# Varying a minibinder against an anti-sigma factor antagonist

The target is an anti-sigma factor antagonist from Pseudonocardia.

Target sequence: MIHGTEHTGADGRAPVVPCPDILRVEVSESRPGVLVLSPVGEVDGASADVLRRAARDAVAATPRCLVVDLGRLTFCGSTGLVVLMDTRRDAEAAGVRFGTADGPPIVRRVLEITQLGPVLRHRETLDAALQELDA

Starting binder: SSLPDQFAEAAQRRDYKEIVRLARQIAKRLKVKADAGNEEARRGYEFMSRFADKLDKGELSFEDYLRGLVEILDIFMKLFGWKLQ

Predicted complex (target, then binder):
């Protein structure tokens, strides 16, 4: 089937349903207990719930580490950053180590202005974030 | 440079006194728009004023301060046409 809107879990290579979609979130497990969320597209007021639901599900799985890879975002508005802050808080409350990685220049600039990078444990690359969190 | 630019520079330095001063100046600009009927500007004015007051009094947790900054940058983009670079 050209499927509807949902994958059946951490499916990094599912057939893509041909429908207009400004945000999807890919979930992978880089190794046991280490989840990577990879939002692809734009996070704004209309799509933020997609990221929020994926993040909520990831934290609920209680991995050892959760990293959000921002490298395939083309845009992330304030609602997306609030989702990341909420996710960090929820992850910490659940004993899940949280981090973020990469991102387009506009996102990195917001992290610099707000100095939110250290709070979100932001690293320039996914590999660096994974090494930091799962050392 | 614009008030949003100055605010962003002060935020990056965590110059809290300057952030409070600028937030109050920005609130005055928002109040003009609010009094002209712009409801989003009214909400922005109320937010900016409360943020400035709480920051000035040391009543913001660090997390609430950061959430406030994110919201303020959004206000700049939506209501001041601010271009983030």
């Amino acid at each position: 089937m050209i499927h509807g809107t949902e994958h059946t879990g951490a499916d990094g290579r599912a057939p893509v349903v041909p429908c207009p979609d400004i945000l999807r979130v890919e979930v992978s497990e880089s190794r046991p207990g280490v989840l990577v969320l990879s939002p692809v597209g734009e996070v704004d007021g209309a799509s933020a719930d997609v990221l929020r639901r994926a993040a909520r599900d990831a934290v609920a799985a209680t991995p050892r580490c959760l990293v959000v890879d921002l490298g395939r975002l083309t845009f992330c508005g304030s609602t997306g950053l609030v989702v990341l802050m909420d996710t960090r808080r929820d992850a910490e409350a659940a004993g899940v180590r949280f981090g973020t990685a990469d991102g387009p220049p506009i996102v990195r600039r917001v992290l610099e202005i707000t100095q939110l990078g250290p709070v979100l444990r932001h690293r320039e690359t996914l590999d660096a974030a994974l090494q930091e969190l799962d050392a | 440079s614009s008030l949003p630019d100055q605010f962003a520079e002060a935020a990056q330095r965590r110059d809290y006194k300057e952030i409070v001063r600028l937030a109050r100046q920005i609130a005055k600009r928002l109040k003009v728009k609010a009094d002209a009927g712009n409801e989003e500007a009214r909400r922005g004015y109320e937010f900016m004023s409360r943020f400035a007051d709480k920051l000035d009094k040391g009543e913001l947790s660090f997390e609430d301060y950061l959430r406030g900054l994110v919201e303020i940058l959004d206000i700049f983009m939506k209501l001041f046409g601010w271009k983030l670079q």

All structures and binding outcomes here are computed predictions, not laboratory measurements.

## Step 1: Gln12Leu, Glu63Asp, Leu73Met

The starting binder is the first parent. Its Gln12, in helix 1, hydrogen-bonds to target Arg109, Ile113 and Gln115. In helix 4, Glu63 forms a salt bridge with target Arg88, and Leu73 rests on target Ile113.

Per the model, these changes probably impair recognition severely. No reliable bound structure emerges, so contacts cannot show which change is responsible.

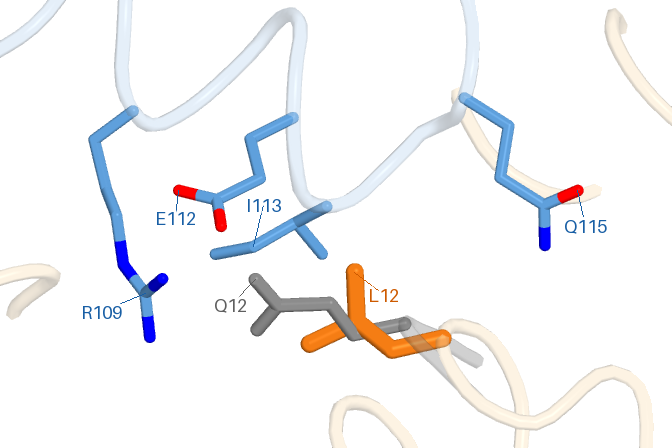
Gln12Leu near target Arg109, Glu112, Ile113 and Gln115, with the old side chain gray, the new one orange and target residues blue. In every panel, a dashed line is a polar contact in that particular model; the description keeps to bonds found in a majority of the models.

## Step 2: Arg14Gln, Phe62Tyr, Asp74Leu

Loop residue Arg14 lies against target Gln115. In helix 4, Phe62 grazes target Val119 and Asp74 hydrogen-bonds to target Ser78.

Predicted engagement of the target wanes. Gln14 and Tyr62 make only faint contact, while Leu74 meets target Ser78 without a hydrogen bond. Losing that bond may contribute, though no change is isolated.

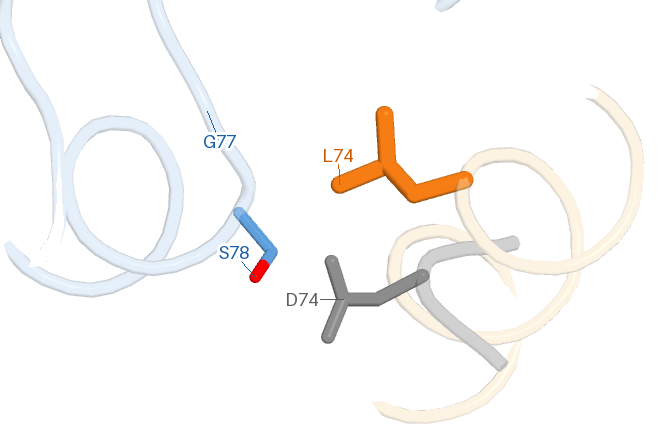
Asp74Leu beside target Gly77 and Ser78.

## Step 3: Arg14Glu

This change reverses the charge of the loop residue touching target Gln115.

In modelled binding, the advantage goes to the parent. Glu14 finds no lasting contact, and binder Asp74 loses its hydrogen bond to target Ser78. Either loss could matter.

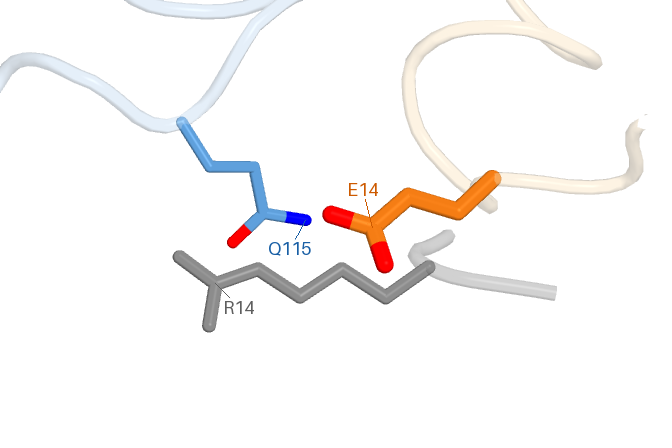
Arg14Glu beside target Gln115.

## Step 4: Arg67Lys

Arg67, in helix 4, touches target Met85 and forms a salt bridge with target Asp86, close to the target's positive Arg89.

With lysine here, recognition is expected to improve, and this variant becomes the parent. Lys67 keeps those contacts and adds target Val82. Its slimmer tip probably fits better while supplying the same charge.

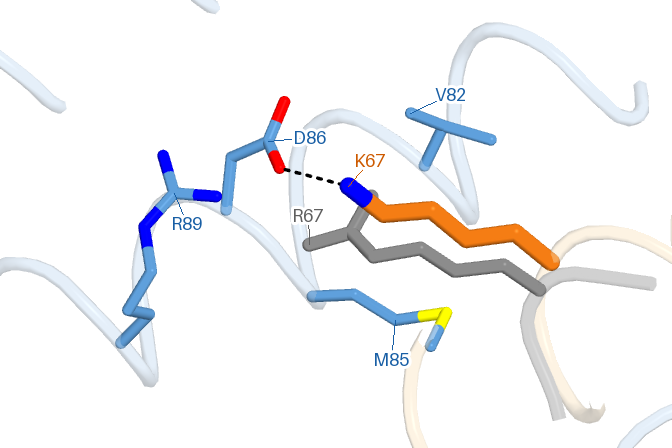
Arg67Lys among target Val82, Met85, Asp86 and Arg89.

## Step 5: Asp74Glu

Asp74, which touches target Ser78 in this parent, is lengthened by one carbon.

The resulting variant is predicted to be much the weaker binder. Yet Glu74 hydrogen-bonds to both the side chain and backbone of target Ser78, so the contacts do not explain the decline.

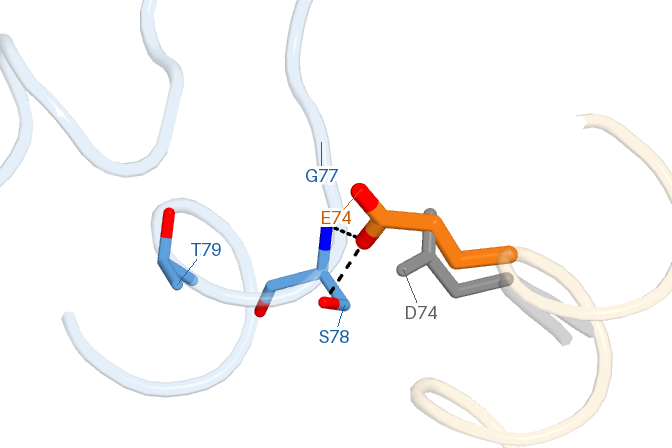
Asp74Glu beside target Gly77, Ser78 and Thr79.

## Step 6: Ala8Ile

Ala8, in helix 1, sits against target Ile113.

According to the model, Ala8Ile probably impairs recognition greatly. Ile8 keeps that contact, but others shift: binder Gln12 stops packing against target Ile113, and target Thr114 trades binder Leu69 for Val70 and Leu73. The branched side chain may nudge the helices out of place.

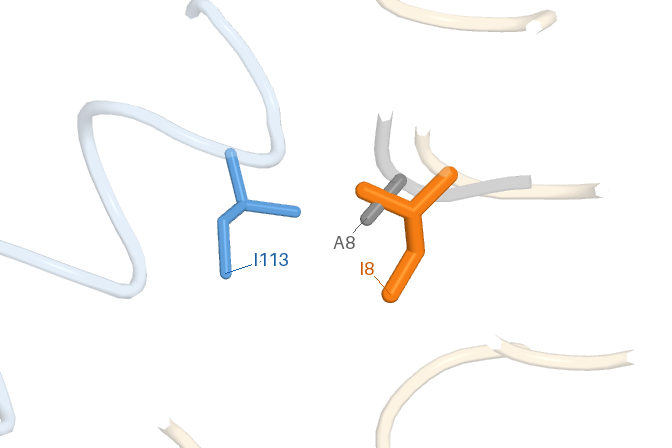
Ala8Ile beside target Ile113.

## Step 7: Leu84Trp

Leu84, in the binder's terminal loop, contacts target Ile106 and Arg109.

Computed engagement wanes sharply. Trp84 touches target Ile106, Val110 and Ile113 but leaves Arg109. Although it reaches more hydrophobic residues, the ring may be too bulky to settle well.

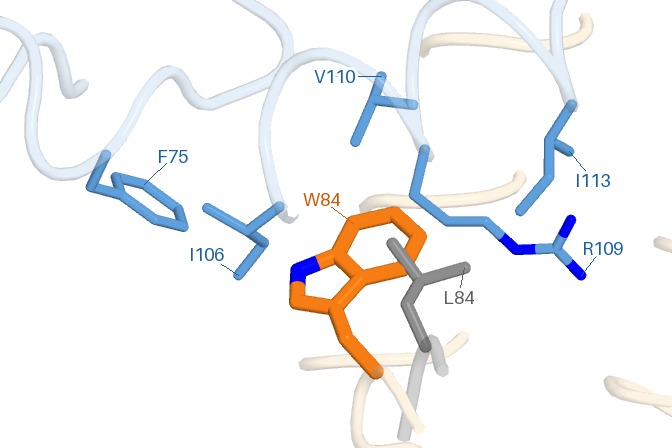
Leu84Trp among target Phe75, Ile106, Arg109, Val110 and Ile113.

## Step 8: Ala11Gln, Arg14Ile, Leu69Ser

Ala11, in helix 1, brushes target Ile113. Arg14 now hydrogen-bonds to the backbone of target Gln115, and Leu69, in helix 4, leans on target Thr114.

The parent has the advantage in predicted binding. Gln11 gains packing against target Ile113, but Ile14 loses the hydrogen bond and Ser69 scarcely reaches target Thr114. The losses plausibly outweigh the gain.

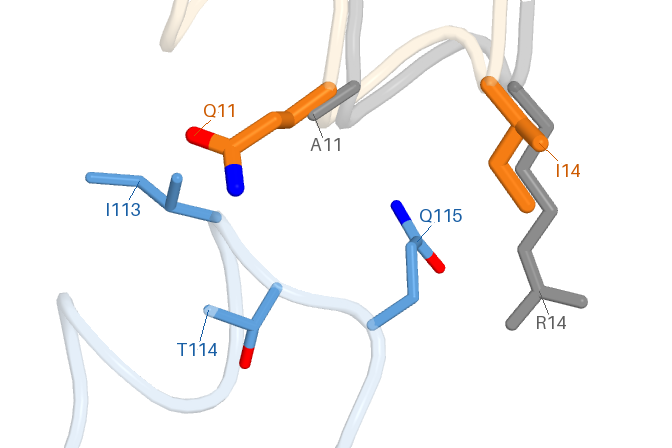
Arg14Ile and Ala11Gln near target Ile113, Thr114 and Gln115.

## Step 9: Leu69Gly

This change removes the side chain resting on target Thr114.

Should it be made, recognition is expected to deteriorate badly. The model cannot place the variant with confidence. Glycine offers no hydrophobic packing and tends to destabilize helices, and both effects may apply.

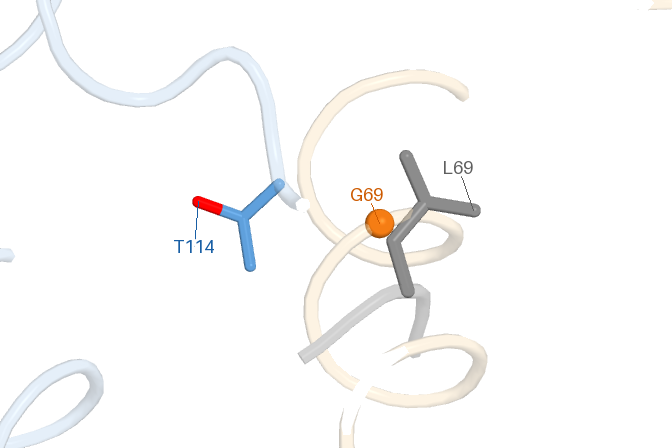
Leu69Gly beside target Thr114.

## Step 10: Phe62Trp

Phe62, which only skims target Val119, receives a larger ring.

Built from the parent, this variant is by far the weaker predicted binder. Trp62 makes the same marginal contact, leaving the result unexplained.

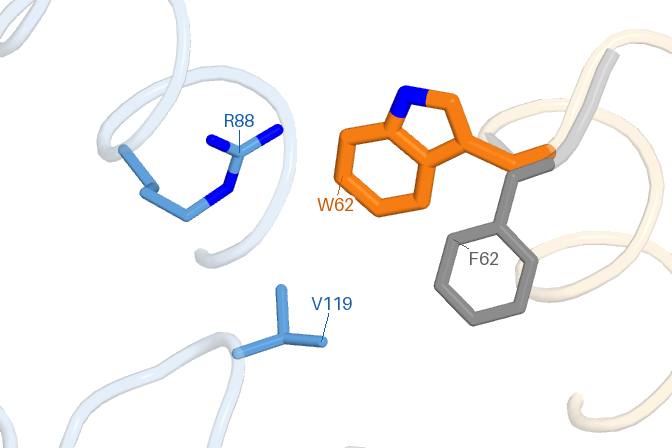
Phe62Trp near target Arg88 and Val119.

## Step 11: Arg14Gly

Arg14 lies along target Gln115 and hydrogen-bonds to its backbone.

Per the model, Arg14Gly probably impairs recognition. Gly14 makes no stable contact, suggesting that the arginine's reach is useful in this parent.

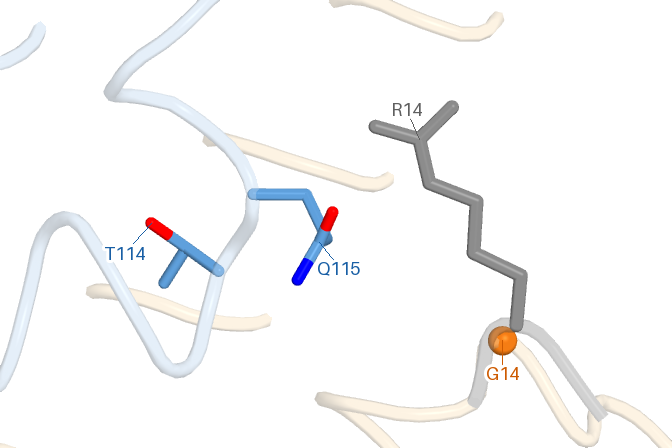
Arg14Gly near target Thr114 and Gln115.

## Step 12: Ala8Ile, Arg14Asn, Leu66Tyr

Ala8 touches target Ile113, Arg14 holds target Gln115, and Leu66, in helix 4, nestles against target Met85 and Leu116.

Modelled engagement falls steeply. Tyr66 additionally reaches target Gln115 and Val119, Ile8 keeps its contact, and Asn14 nearly lets go. Ala8Ile is costly alone, so tyrosine need not be at fault.

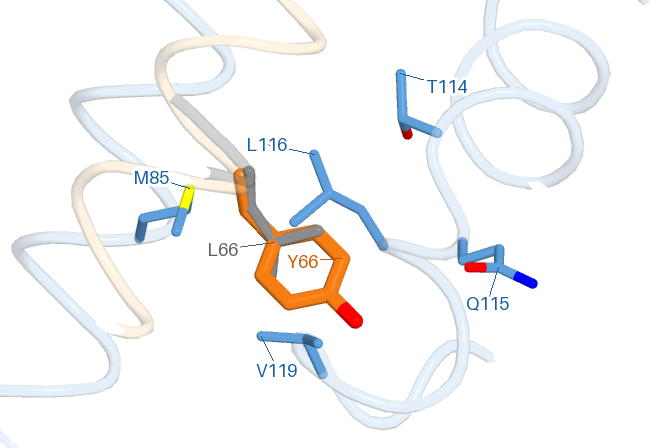
Leu66Tyr among target Met85, Thr114, Gln115, Leu116 and Val119.

## Step 13: Gln12Lys, Asp35Glu, Leu66His

Gln12 contacts target Ile113 and Gln115, and Leu66 contacts target Met85 and Leu116. Asp35, in helix 2, has no consistent target partner.

Predicted binding favors the parent. Lys12 brings positive charge near target Arg109, His66 sets a polar ring against leucine's hydrophobic partners, and Glu35 stays unengaged. Repulsion and poorer hydrophobic matching are both plausible causes.

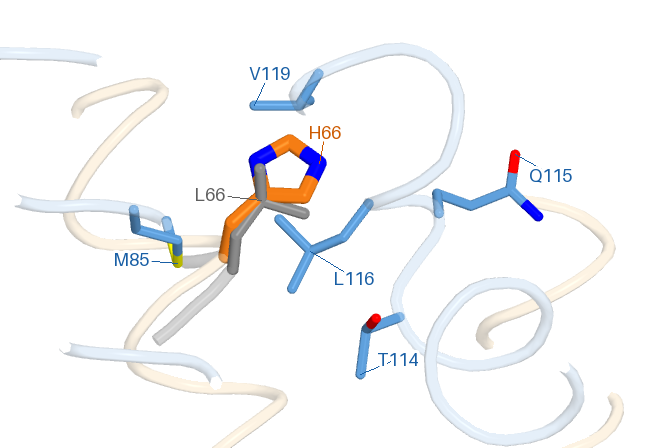
Leu66His among target Met85, Thr114, Gln115, Leu116 and Val119.

## Step 14: Leu84Pro

Proline replaces the loop leucine touching target Ile106 and Arg109.

With this change, recognition is predicted to improve, and the variant becomes the parent. Pro84 keeps the same partners. Its ring restricts the backbone, which may reduce the cost of ordering the loop against the target.

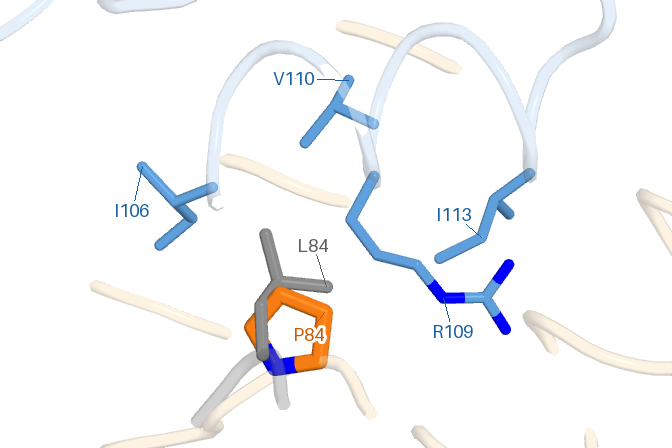
Leu84Pro near target Ile106, Arg109, Val110 and Ile113.

## Step 15: Arg14Tyr, Lys67Leu, Asp74Gln

Arg14 touches target Gln115, Lys67 pairs with target Asp86, and Asp74 hydrogen-bonds to target Ser78.

This variant is computed to bind much more weakly than its parent. Tyr14 hydrogen-bonds to target Gln115, but Leu67 loses target Asp86 and Met85, and Gln74 moves to target Phe75, Cys76 and Gly77. The missing salt bridge is one likely contributor.

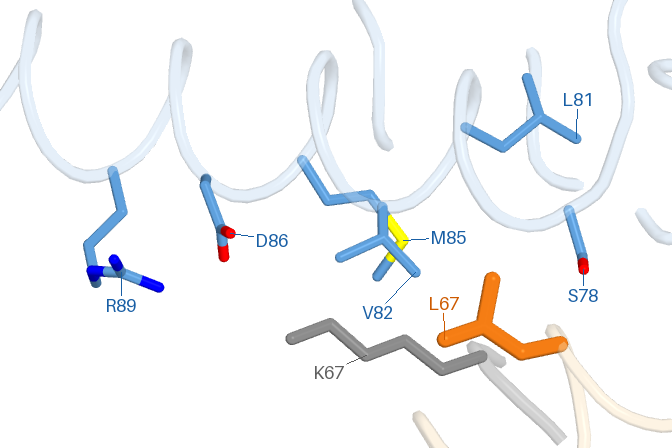
Lys67Leu among target Ser78, Leu81, Val82, Met85, Asp86 and Arg89.

## Step 16: Glu71Ile, Asp74Glu, Phe76Leu

All three changes lie in helix 4. Glu71 and Asp74 hydrogen-bond to target Ser78, while Phe76 has no persistent target contact.

Predicted engagement intensifies, and all three pass into the new parent. Glu74 bonds to the side chain and backbone of target Ser78, Ile71 hardly touches it, and Leu76 remains unengaged.

Asp74Glu alone fares badly in step 5 with the same bonds, so context appears decisive. Removing the neighboring negative charge at binder position 71 might accommodate Glu74, but no variant isolates this.

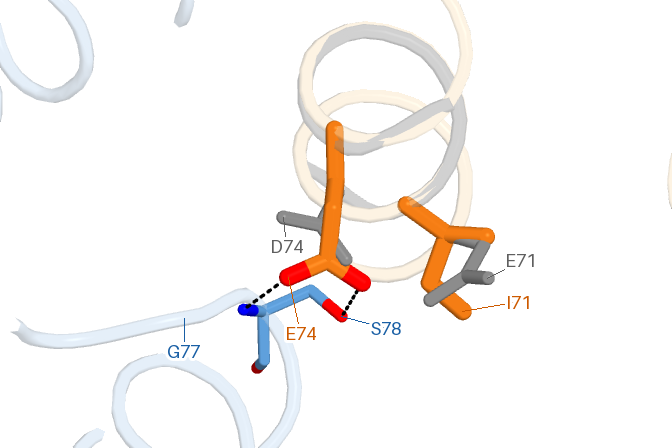
Asp74Glu and Glu71Ile beside target Gly77 and Ser78.

## Step 17: Arg14Gly

In this parent, Arg14 touches target Gln115 without a hydrogen bond.

Variant and parent roughly tie in predicted binding, so the parent stays. Gly14 again loses contact. Unlike in step 11, there is no hydrogen bond to forfeit, although step 3 suggests that this bond is not the whole explanation.

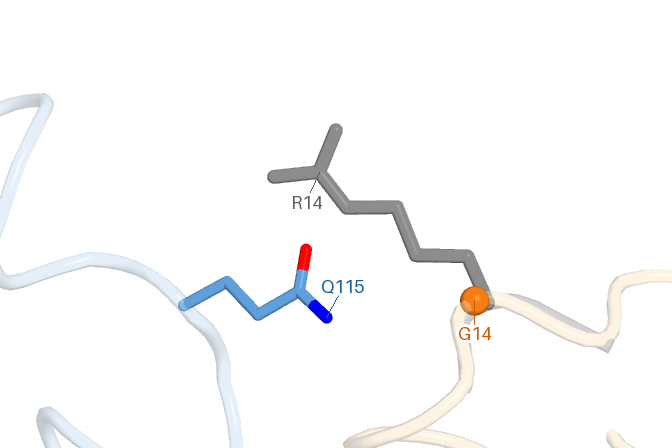
Arg14Gly beside target Gln115.

## Step 18: Lys67Leu

Lys67 lies across target Val82 and Met85 and pairs with target Asp86.

Should leucine replace it, recognition is expected to deteriorate greatly. Leu67 keeps both hydrophobic contacts but loses the salt bridge, and binder Glu74 loses its bond to the backbone of target Ser78. Packing alone apparently cannot replace the charge.

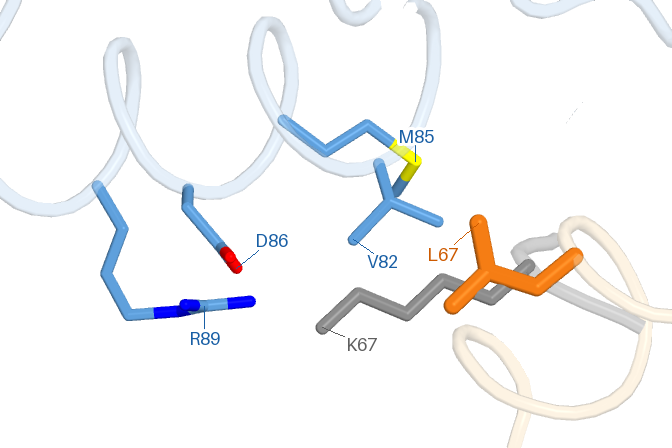
Lys67Leu among target Val82, Met85, Asp86 and Arg89.

## What this target wants from a binder

The best design comes from step 16 and carries Arg67Lys, Glu71Ile, Asp74Glu, Phe76Leu and Leu84Pro. Its predicted binding is far better than the starting binder's, and its interface is confidently modelled.

Final sequence: SSLPDQFAEAAQRRDYKEIVRLARQIAKRLKVKADAGNEEARRGYEFMSRFADKLDKGELSFEDYLKGLVIILEILMKLFGWKPQ

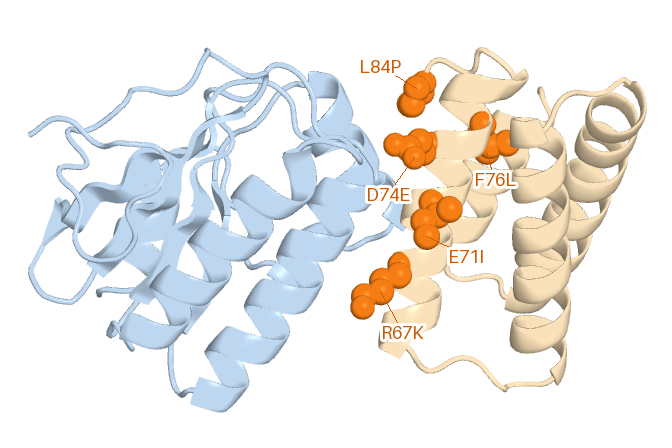
The final complex, with the target pale blue, the binder pale orange and side chains that differ from the start as orange spheres.

The predictions favor a hydrophobic face on binder helix 4. Leu66 meets target Leu116, Leu69 meets target Thr114, Val70 meets target Leu81 and Met85, Leu73 meets target Val110 and Ile113, and Met77 meets target Ile106. Alongside, they favor Lys67 opposite target Asp86 and an acidic residue at position 74 facing target Ser78, with glutamate preferred only in the design that also has Ile71 and Leu76.

Around target Ile113, the favored design keeps a small Ala8, Gln12 with its backbone hydrogen bonds, and Trp82. Compact Pro84 suits the terminal loop. Arg14 helps earlier parents but appears dispensable in the last.

The predictions disfavor added bulk at binder positions 8, 62 and 84, glycine at 69, and loss of the positive charge at 67. They also caution against judging a change by added contacts alone, since its effect can depend on the parent that receives it.